User: How does a helical binder grip a site where oily and aromatic side chains lie among charged groups and exposed backbone? The target is a Hint domain-containing protein from an unclassified Frigidibacter, and the binder is a 70-residue minibinder.

Target: MNFDLMRFTTENISPASTRPITAPPTAPVGPADRKDSVWSLPGLCWNANVMTSFGALPVQVLRQHDPLRLDDGQIRRIAWIDKVQLDEGFLASFPDAQPILIRAGALGPGLPARDMTVSPAQKVQSRMMNFSTEVRAARELIGRPGVMRKPETIVTYYLFHCGQPACVQAEGVTLQTAP

Starting binder: GRRRRRFRELLQRANALARNLGGDPDKKAEAEELIKEANEAYREMYEAYAENGEDYDEEDEEEARRRRRQ

Predicted complex (target, then binder):
């Protein structure tokens, strides 16, 4: 047998043979675990268009009480909106907070309609390879064609919610606003 | 409101610490804790809105009423 021990052996998968990059001693705890999620706030970056009852508007012009059109056609008003700016020093210290670029069409046919940039924690609806539709944080989609980390020197995330579960539309993509 | 101010203050402090880490693991851990607290403050703010079924902050409304009385 000519198999390399590094390619197929239970001893090579033992913790002693691998330097832990994220320092998990064996298996990381499940998704509810807060072990390594430094940046878990959602958000849209500048110029992402959000569907309102007045049509699509850039996220930076939205205000509290603006009427958003949900993916099911219902209208919900923004209960709260704010923006958070992360400067170069913060992003150097916490690169996990760097934004994710989602190119047009990367989440399904015609979705998003244009390139958009989001927080890595922003939950978006995506068509999976098995044709199912699932909600995933943007960082979980890195590696798909058209979804990648886009490092910036300064980032502004616009965060908002409707005070209740609401699936809003950004560039035609359904996204969750609840924490 | 009070919850909004706390959220903003936590992130502002985390940003300020991150600018001056200098490789200090204690400062990095402190900044991480502030980010965690900001995440929690964001969730608490949302839950307060959801529980009331309204898009107001009682503390903001109460403060506005106080100012009108002066």
């Amino acid at each position: 047998m000519n198999f390399d021990l590094m390619r197929f052996t239970t001893e090579n998968i033992s913790p002693a043979s691998t330097r832990p990059i994220t320092a998990p001693p064996t298996a990381p705890v499940g998704p509810a675990d807060r072990k390594d999620s430094v940046w878990s706030l959602p958000g849209l970056c500048w110029n992402a268009n959000v569907m309102t009852s007045f049509g699509a508007l850039p996220v930076q012009v939205l205000r509290q009480h603006d009427p958003l059109r949900l993916d099911d056609g219902q209208i919900r008003r923004i209960a709260w909106i704010d923006k958070v700016q992360l400067d170069e020093g913060f992003l150097a210290s916490f690169p996990d907070a760097q934004p994710i670029l989602i190119r047009a069409g990367a989440l399904g046919p015609g979705l998003p309609a244009r390139d958009m940039t989001v927080s890595p924690a922003q939950k978006v609806q995506s068509r999976m390879m098995n044709f199912s539709t699932e909600v995933r944080a943007a960082r979980e989609l890195i590696g798909r064609p058209g979804v990648m980390r886009k490092p910036e020197t300064i980032v502004t995330y616009y965060l908002f919610h409707c005070g209740q579960p609401a699936c809003v539309q950004a560039e035609g993509v359904t996204l969750q606003t609840a924490p | 409101g009070r919850r909004r101010r706390r959220f903003r203050e936590l992130l502002q402090r985390a940003n300020a610490l991150a600018r001056n880490l200098g490789g200090d693991p204690d400062k990095k851990a402190e900044a991480e804790e502030l980010i965690k607290e900001a995440n929690e403050a964001y969730r608490e703010m949302y839950e307060a809105y959801a529980e009331n079924g309204e898009d107001y902050d009682e503390e903001d409304e109460e403060e506005a009423r106080r100012r009108r009385r002066q």

Expert: It has to cover the nonpolar patches without stranding polar groups. Here binder helices 1 and 2 lie across target L41, W80, F90 and F94, with D82 and D87 nearby. Every structure and effect on binding discussed here is computed, not measured.

User: Binder N15, in helix 1, hydrogen-bonds to the backbone of target Q85 and rests on F90. Should N15→Q go into affinity maturation?

Expert: Yes; it is predicted to boost binding, and becomes the running best. Q15 keeps those contacts and adds target L86 and a hydrogen bond to the D87 backbone. Glutamine may fit this spot better, and generally suits helices better than asparagine.

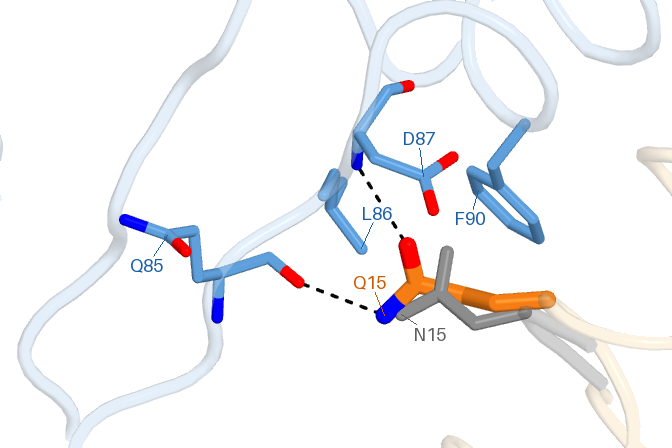
N15→Q beside target Q85, L86, D87 and F90, with the old side chain gray, the new orange and the target blue. Here and below, any dashes link polar atoms that lie close in one sampled model; the discussion ignores those that don't recur across predictions.

User: Binder A50, in helix 2, grazes target G163. State whether A50→R is favourable or unfavourable.

Expert: Neither; it looks neutral in the prediction. Arginine also just brushes G163, apparently finding no partner.

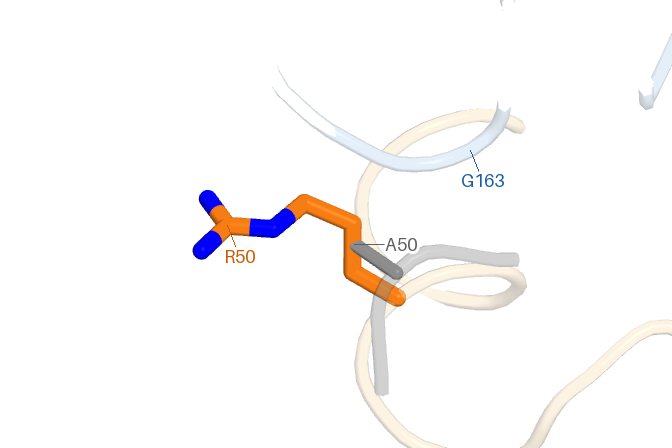
A50→R near target G163.

User: Binder E32, in helix 2, lies against target V38 and F94. How does E32→I look?

Expert: Unremarkable, with predicted binding unchanged. Isoleucine keeps F94 but loses V38, so extra hydrophobicity seems to buy nothing.

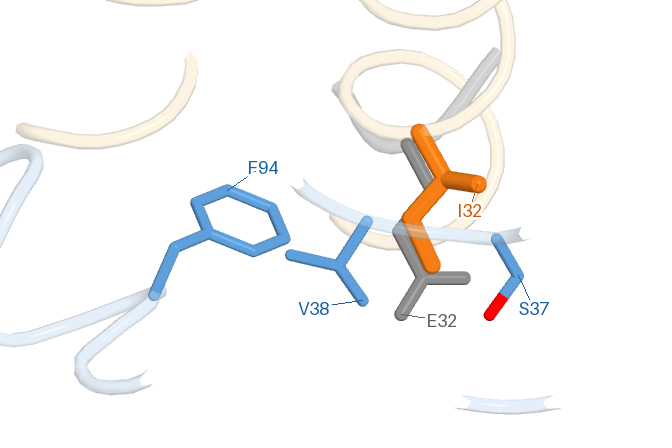
E32→I with target S37, V38 and F94.

User: Binder A18 meets target F90, S93 and F94; Y42 covers L41, P42, W80, L159 and P179; Y46 covers H161, G163, Q164, A178 and P179. True or false: A18→V, Y42→R and Y46→H together would outperform the running best.

Expert: False; they are predicted to underperform badly, with no reliable pose. Putting charge on Y42's nonpolar patch is a plausible cause, but no replacement is tested alone.

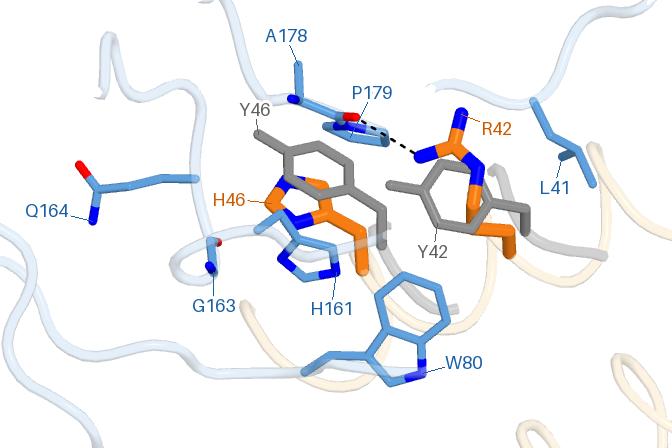
Y42→R and Y46→H with target L41, W80, H161 and P179.

User: Binder L11 touches target L41 and V84, Y49 touches H161 and G163, and A50 skims G163. Should L11→Y, Y49→N and A50→V go forward?

Expert: No; they severely undermine predicted binding. Y11 trades target V84 for W39, N49 keeps only H161, and V50 skims G163 and Q164. A poorer fit at 11 or the lost ring at 49 could be responsible.

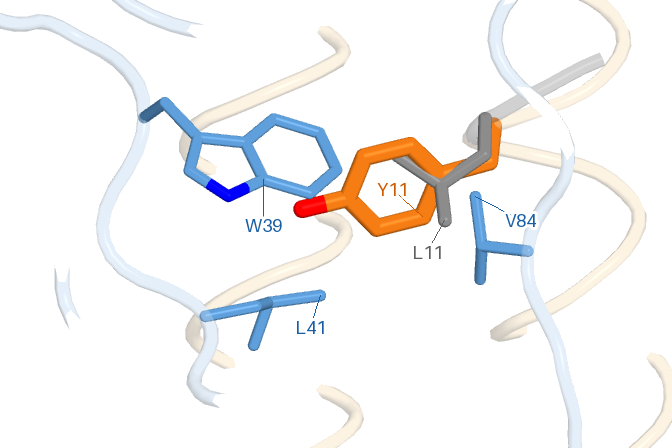
L11→Y with target W39, L41 and V84.

User: Binder F7, in helix 1, sits against target L41, W80 and V84. Is F7→M favourable or unfavourable?

Expert: Neither, by prediction. Methionine exchanges V84 for L159, while binder R4 loses its salt bridge to target D82 and hydrogen-bonds to Q64. A flexible nonpolar chain can apparently stand in for the ring.

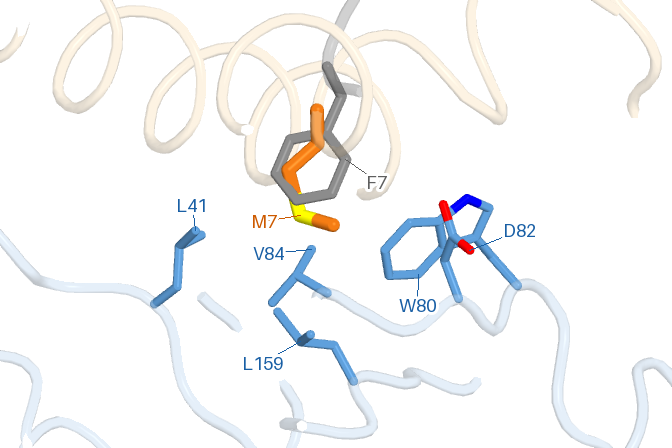
F7→M with target L41, W80, V84 and L159.

User: Binder E32 contacts target V38 and F94, M45 contacts W80, and E63, in helix 3, has no lasting contact. How do E32→A, M45→I and E63→D look?

Expert: Promising: predicted binding improves, making this the running best. A32 keeps F94, I45 keeps W80, and D63 stays uninvolved. Binder K28 gains a hydrogen bond to the target S93 backbone, and binder N39 settles against target S40. Helix 2 may seat better, though no single replacement can take the credit.

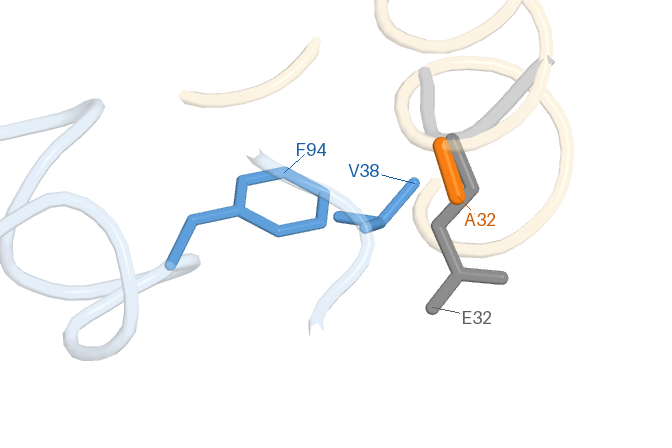
E32→A with target V38 and F94.

User: Binder R4, in helix 1, leans on target W80, hydrogen-bonds to the I81 backbone and pairs with D82. True or false: R4→T would outperform the running best.

Expert: False; the two are predicted to tie. Threonine gives up those interactions for a hydrogen bond to W80, suggesting that the salt bridge is dispensable.

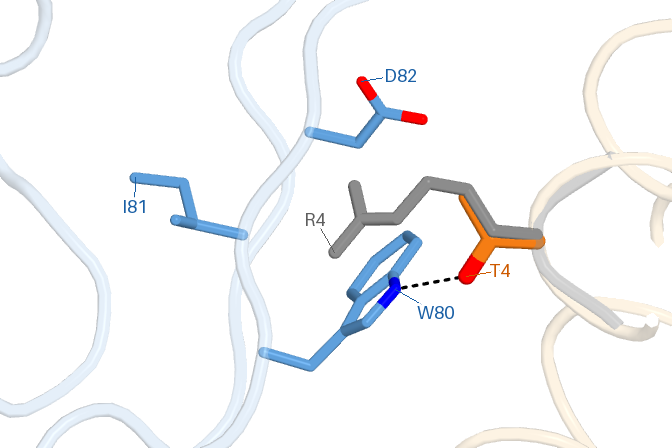
R4→T with target W80, I81 and D82.

User: Binder A50 still only skims target G163. Should A50→F go forward?

Expert: Optional; predicted binding seems unaffected, so alanine stays. The ring lies on target G163, Q164 and P165, but this loop may be too exposed to reward covering it.

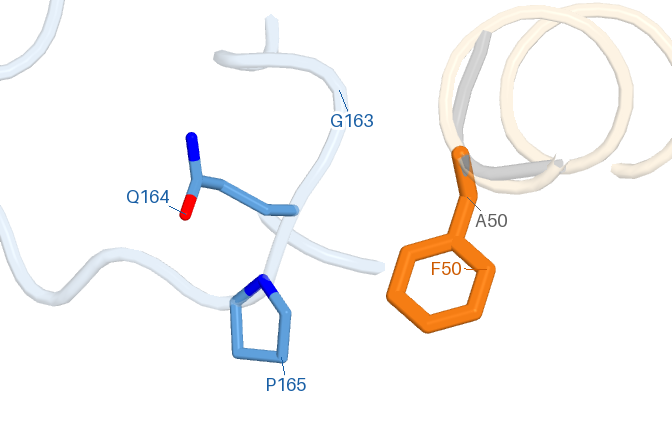
A50→F with target G163, Q164 and P165.

User: Binder D57, in a loop, hydrogen-bonds to target Q64. State whether D57→E helps or hurts.

Expert: Neither; the modelled effect is neutral. Glutamate also reaches target H65, but hydrogen bonds at an edge probably gain little over those with water.

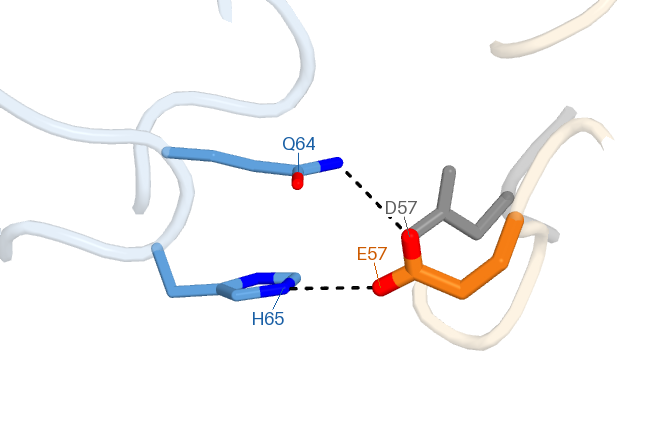
D57→E with target Q64 and H65.

User: Binder F7 touches target L41, W80 and V84. Q15 touches L86 and F90 and bonds to the Q85 and D87 backbone, while N39 bonds to S40 and the V38 backbone. How do F7→Y, Q15→I and N39→I look?

Expert: Poor; predicted binding deteriorates sharply, and no trustworthy pose emerges. The isoleucines cannot make those side-chain hydrogen bonds and may fit awkwardly, but the combination hides which change matters.

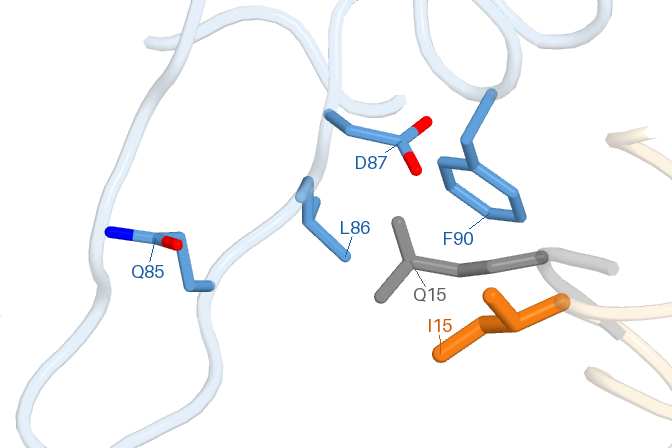
Q15→I, overlaid on the earlier design's pose, with target Q85, L86, D87 and F90.

User: Take binder Q15 alone, with its bonds to the target Q85 and D87 backbone. True or false: Q15→L would beat the running best.

Expert: False; a tie is expected. Leucine loses the hydrogen bonds but still lies on target L86 and F90. Nonpolar contact may compensate, and leucine, like glutamine, suits a helix.

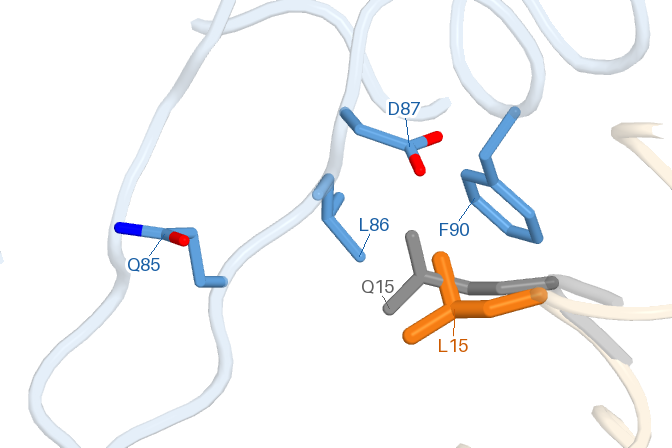
Q15→L with target Q85, L86, D87 and F90.

User: Binder F7 contacts target L41, W80 and V84, while binder loop residues L21 and E54 graze S93 and Q164 respectively. Should F7→Y, L21→S and E54→D go forward?

Expert: Optional; computed binding holds level, so they are left out. Y7 keeps L41 and W80 but loses V84, and the loop contacts stay marginal. This suggests that F7→Y alone does not explain the earlier loss with Q15→I and N39→I.

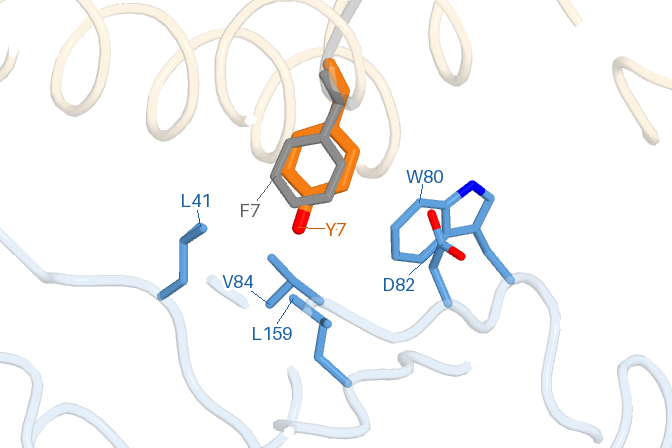
F7→Y with target L41, W80 and V84.

User: Binder L11 rests on target L41 and V84, R19 forms a salt bridge with D87, and A32 touches F94. Are L11→R, R19→K and A32→W favourable together?

Expert: Strongly unfavourable, by prediction. The pose shifts, and none of the new residues holds a lasting contact. Charge at 11 or bulk at 32 could plausibly dislodge the helices.

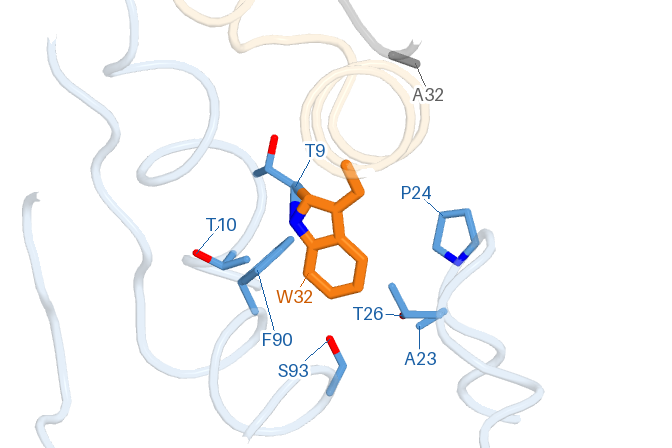
A32→W, with the earlier binder overlaid on the variant's pose, showing target residues including T9, P24, F90 and S93.

User: Binder Q15 spans target Q85, L86, D87 and F90. How does Q15→R look?

Expert: Unremarkable; modelled binding stays about the same. Arginine retains F90 and the Q85 backbone bond. As with leucine, bonding to D87 appears unnecessary.

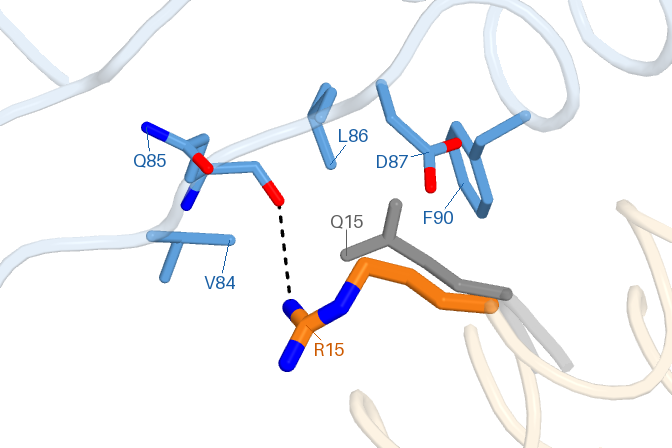
Q15→R with target Q85, L86, D87 and F90.

User: Binder R19, in helix 1, pairs with target D87. True or false: R19→A would outperform the running best.

Expert: False; they tie in the prediction. Alanine makes no stable contact, so this salt bridge probably contributes little. That also makes R19→K an unlikely cause of the earlier shift.

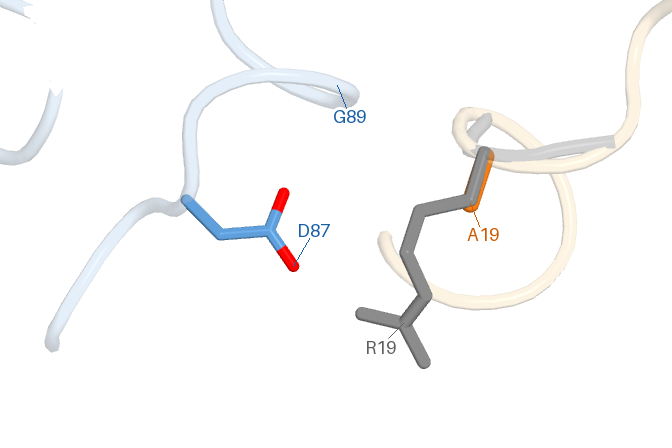
R19→A with target D87 and G89.

User: Binder I35, in helix 2, nestles among target V38, W39, F90 and F94. Should I35→L go forward?

Expert: Optional; predicted binding seems unaffected, and isoleucine stays. Leucine reaches the same residues, although binder N39 loses its bond to the target V38 backbone. Either shape apparently fills this patch.

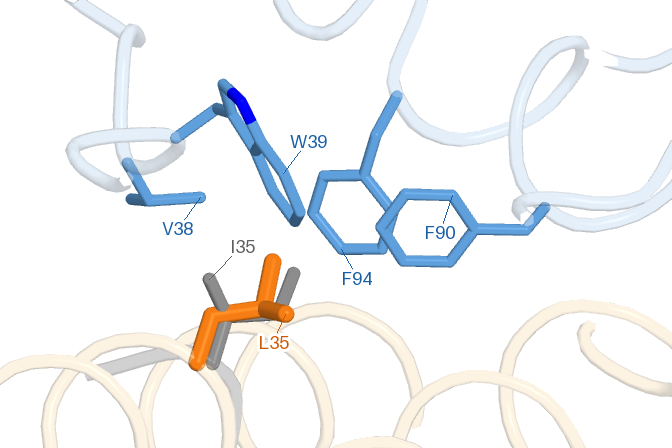
I35→L with target V38, W39, F90 and F94.

User: Binder R4 engages target W80, I81 and D82. State whether R4→Y is favourable or unfavourable.

Expert: Unfavourable; predicted binding is weaker. Tyrosine touches W80 and hydrogen-bonds to D82, losing the salt bridge and the I81 bond. Threonine loses those without penalty, so the rigid ring may be the problem, though the contacts do not settle it.

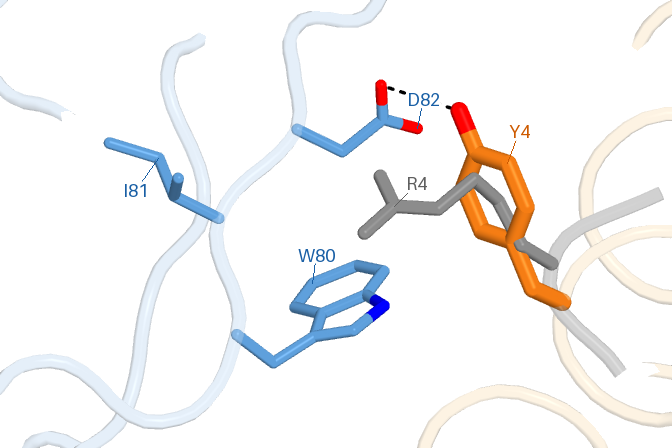
R4→Y with target W80, I81 and D82.

User: Which design is best overall?

Expert: The one carrying N15→Q, E32→A, M45→I and E63→D. Its predicted binding is far better than the start's, and its interface is modelled with confidence.

Final binder: GRRRRRFRELLQRAQALARNLGGDPDKKAEAAELIKEANEAYREIYEAYAENGEDYDEEDEEDARRRRRQ

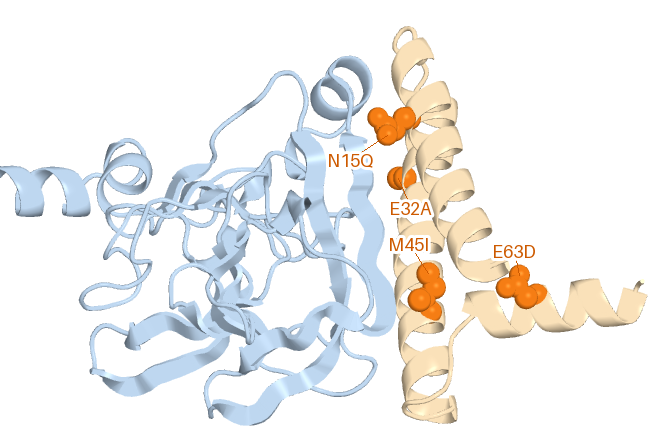
The final complex, with the target pale blue, the binder pale orange and side chains differing from the start as orange spheres.

User: What does this target want from a binder?

Expert: The predictions favour a broad nonpolar face. Binder F7, L11, Y42 and I45 cover the region around target L41 and W80, with Y46 and Y49 extending to H161. Binder A18, A31, A32 and I35 cover the patch around target F90 and F94. Position 7 accepts methionine or tyrosine, 35 accepts leucine, and 15 takes glutamine, leucine or arginine, with glutamine preferred over asparagine.

They also favour keeping binder L11, A18, N39 and the tyrosines at 42, 46 and 49, although the evidence comes only from combined replacements. Avoid tyrosine at 4, and be wary of charge at 11 or 42, tryptophan at 32, and isoleucine at 15 or 39. The salt bridges from 4 and 19 each appear expendable, and extra contacts from 50 or 57 bring no predicted gain.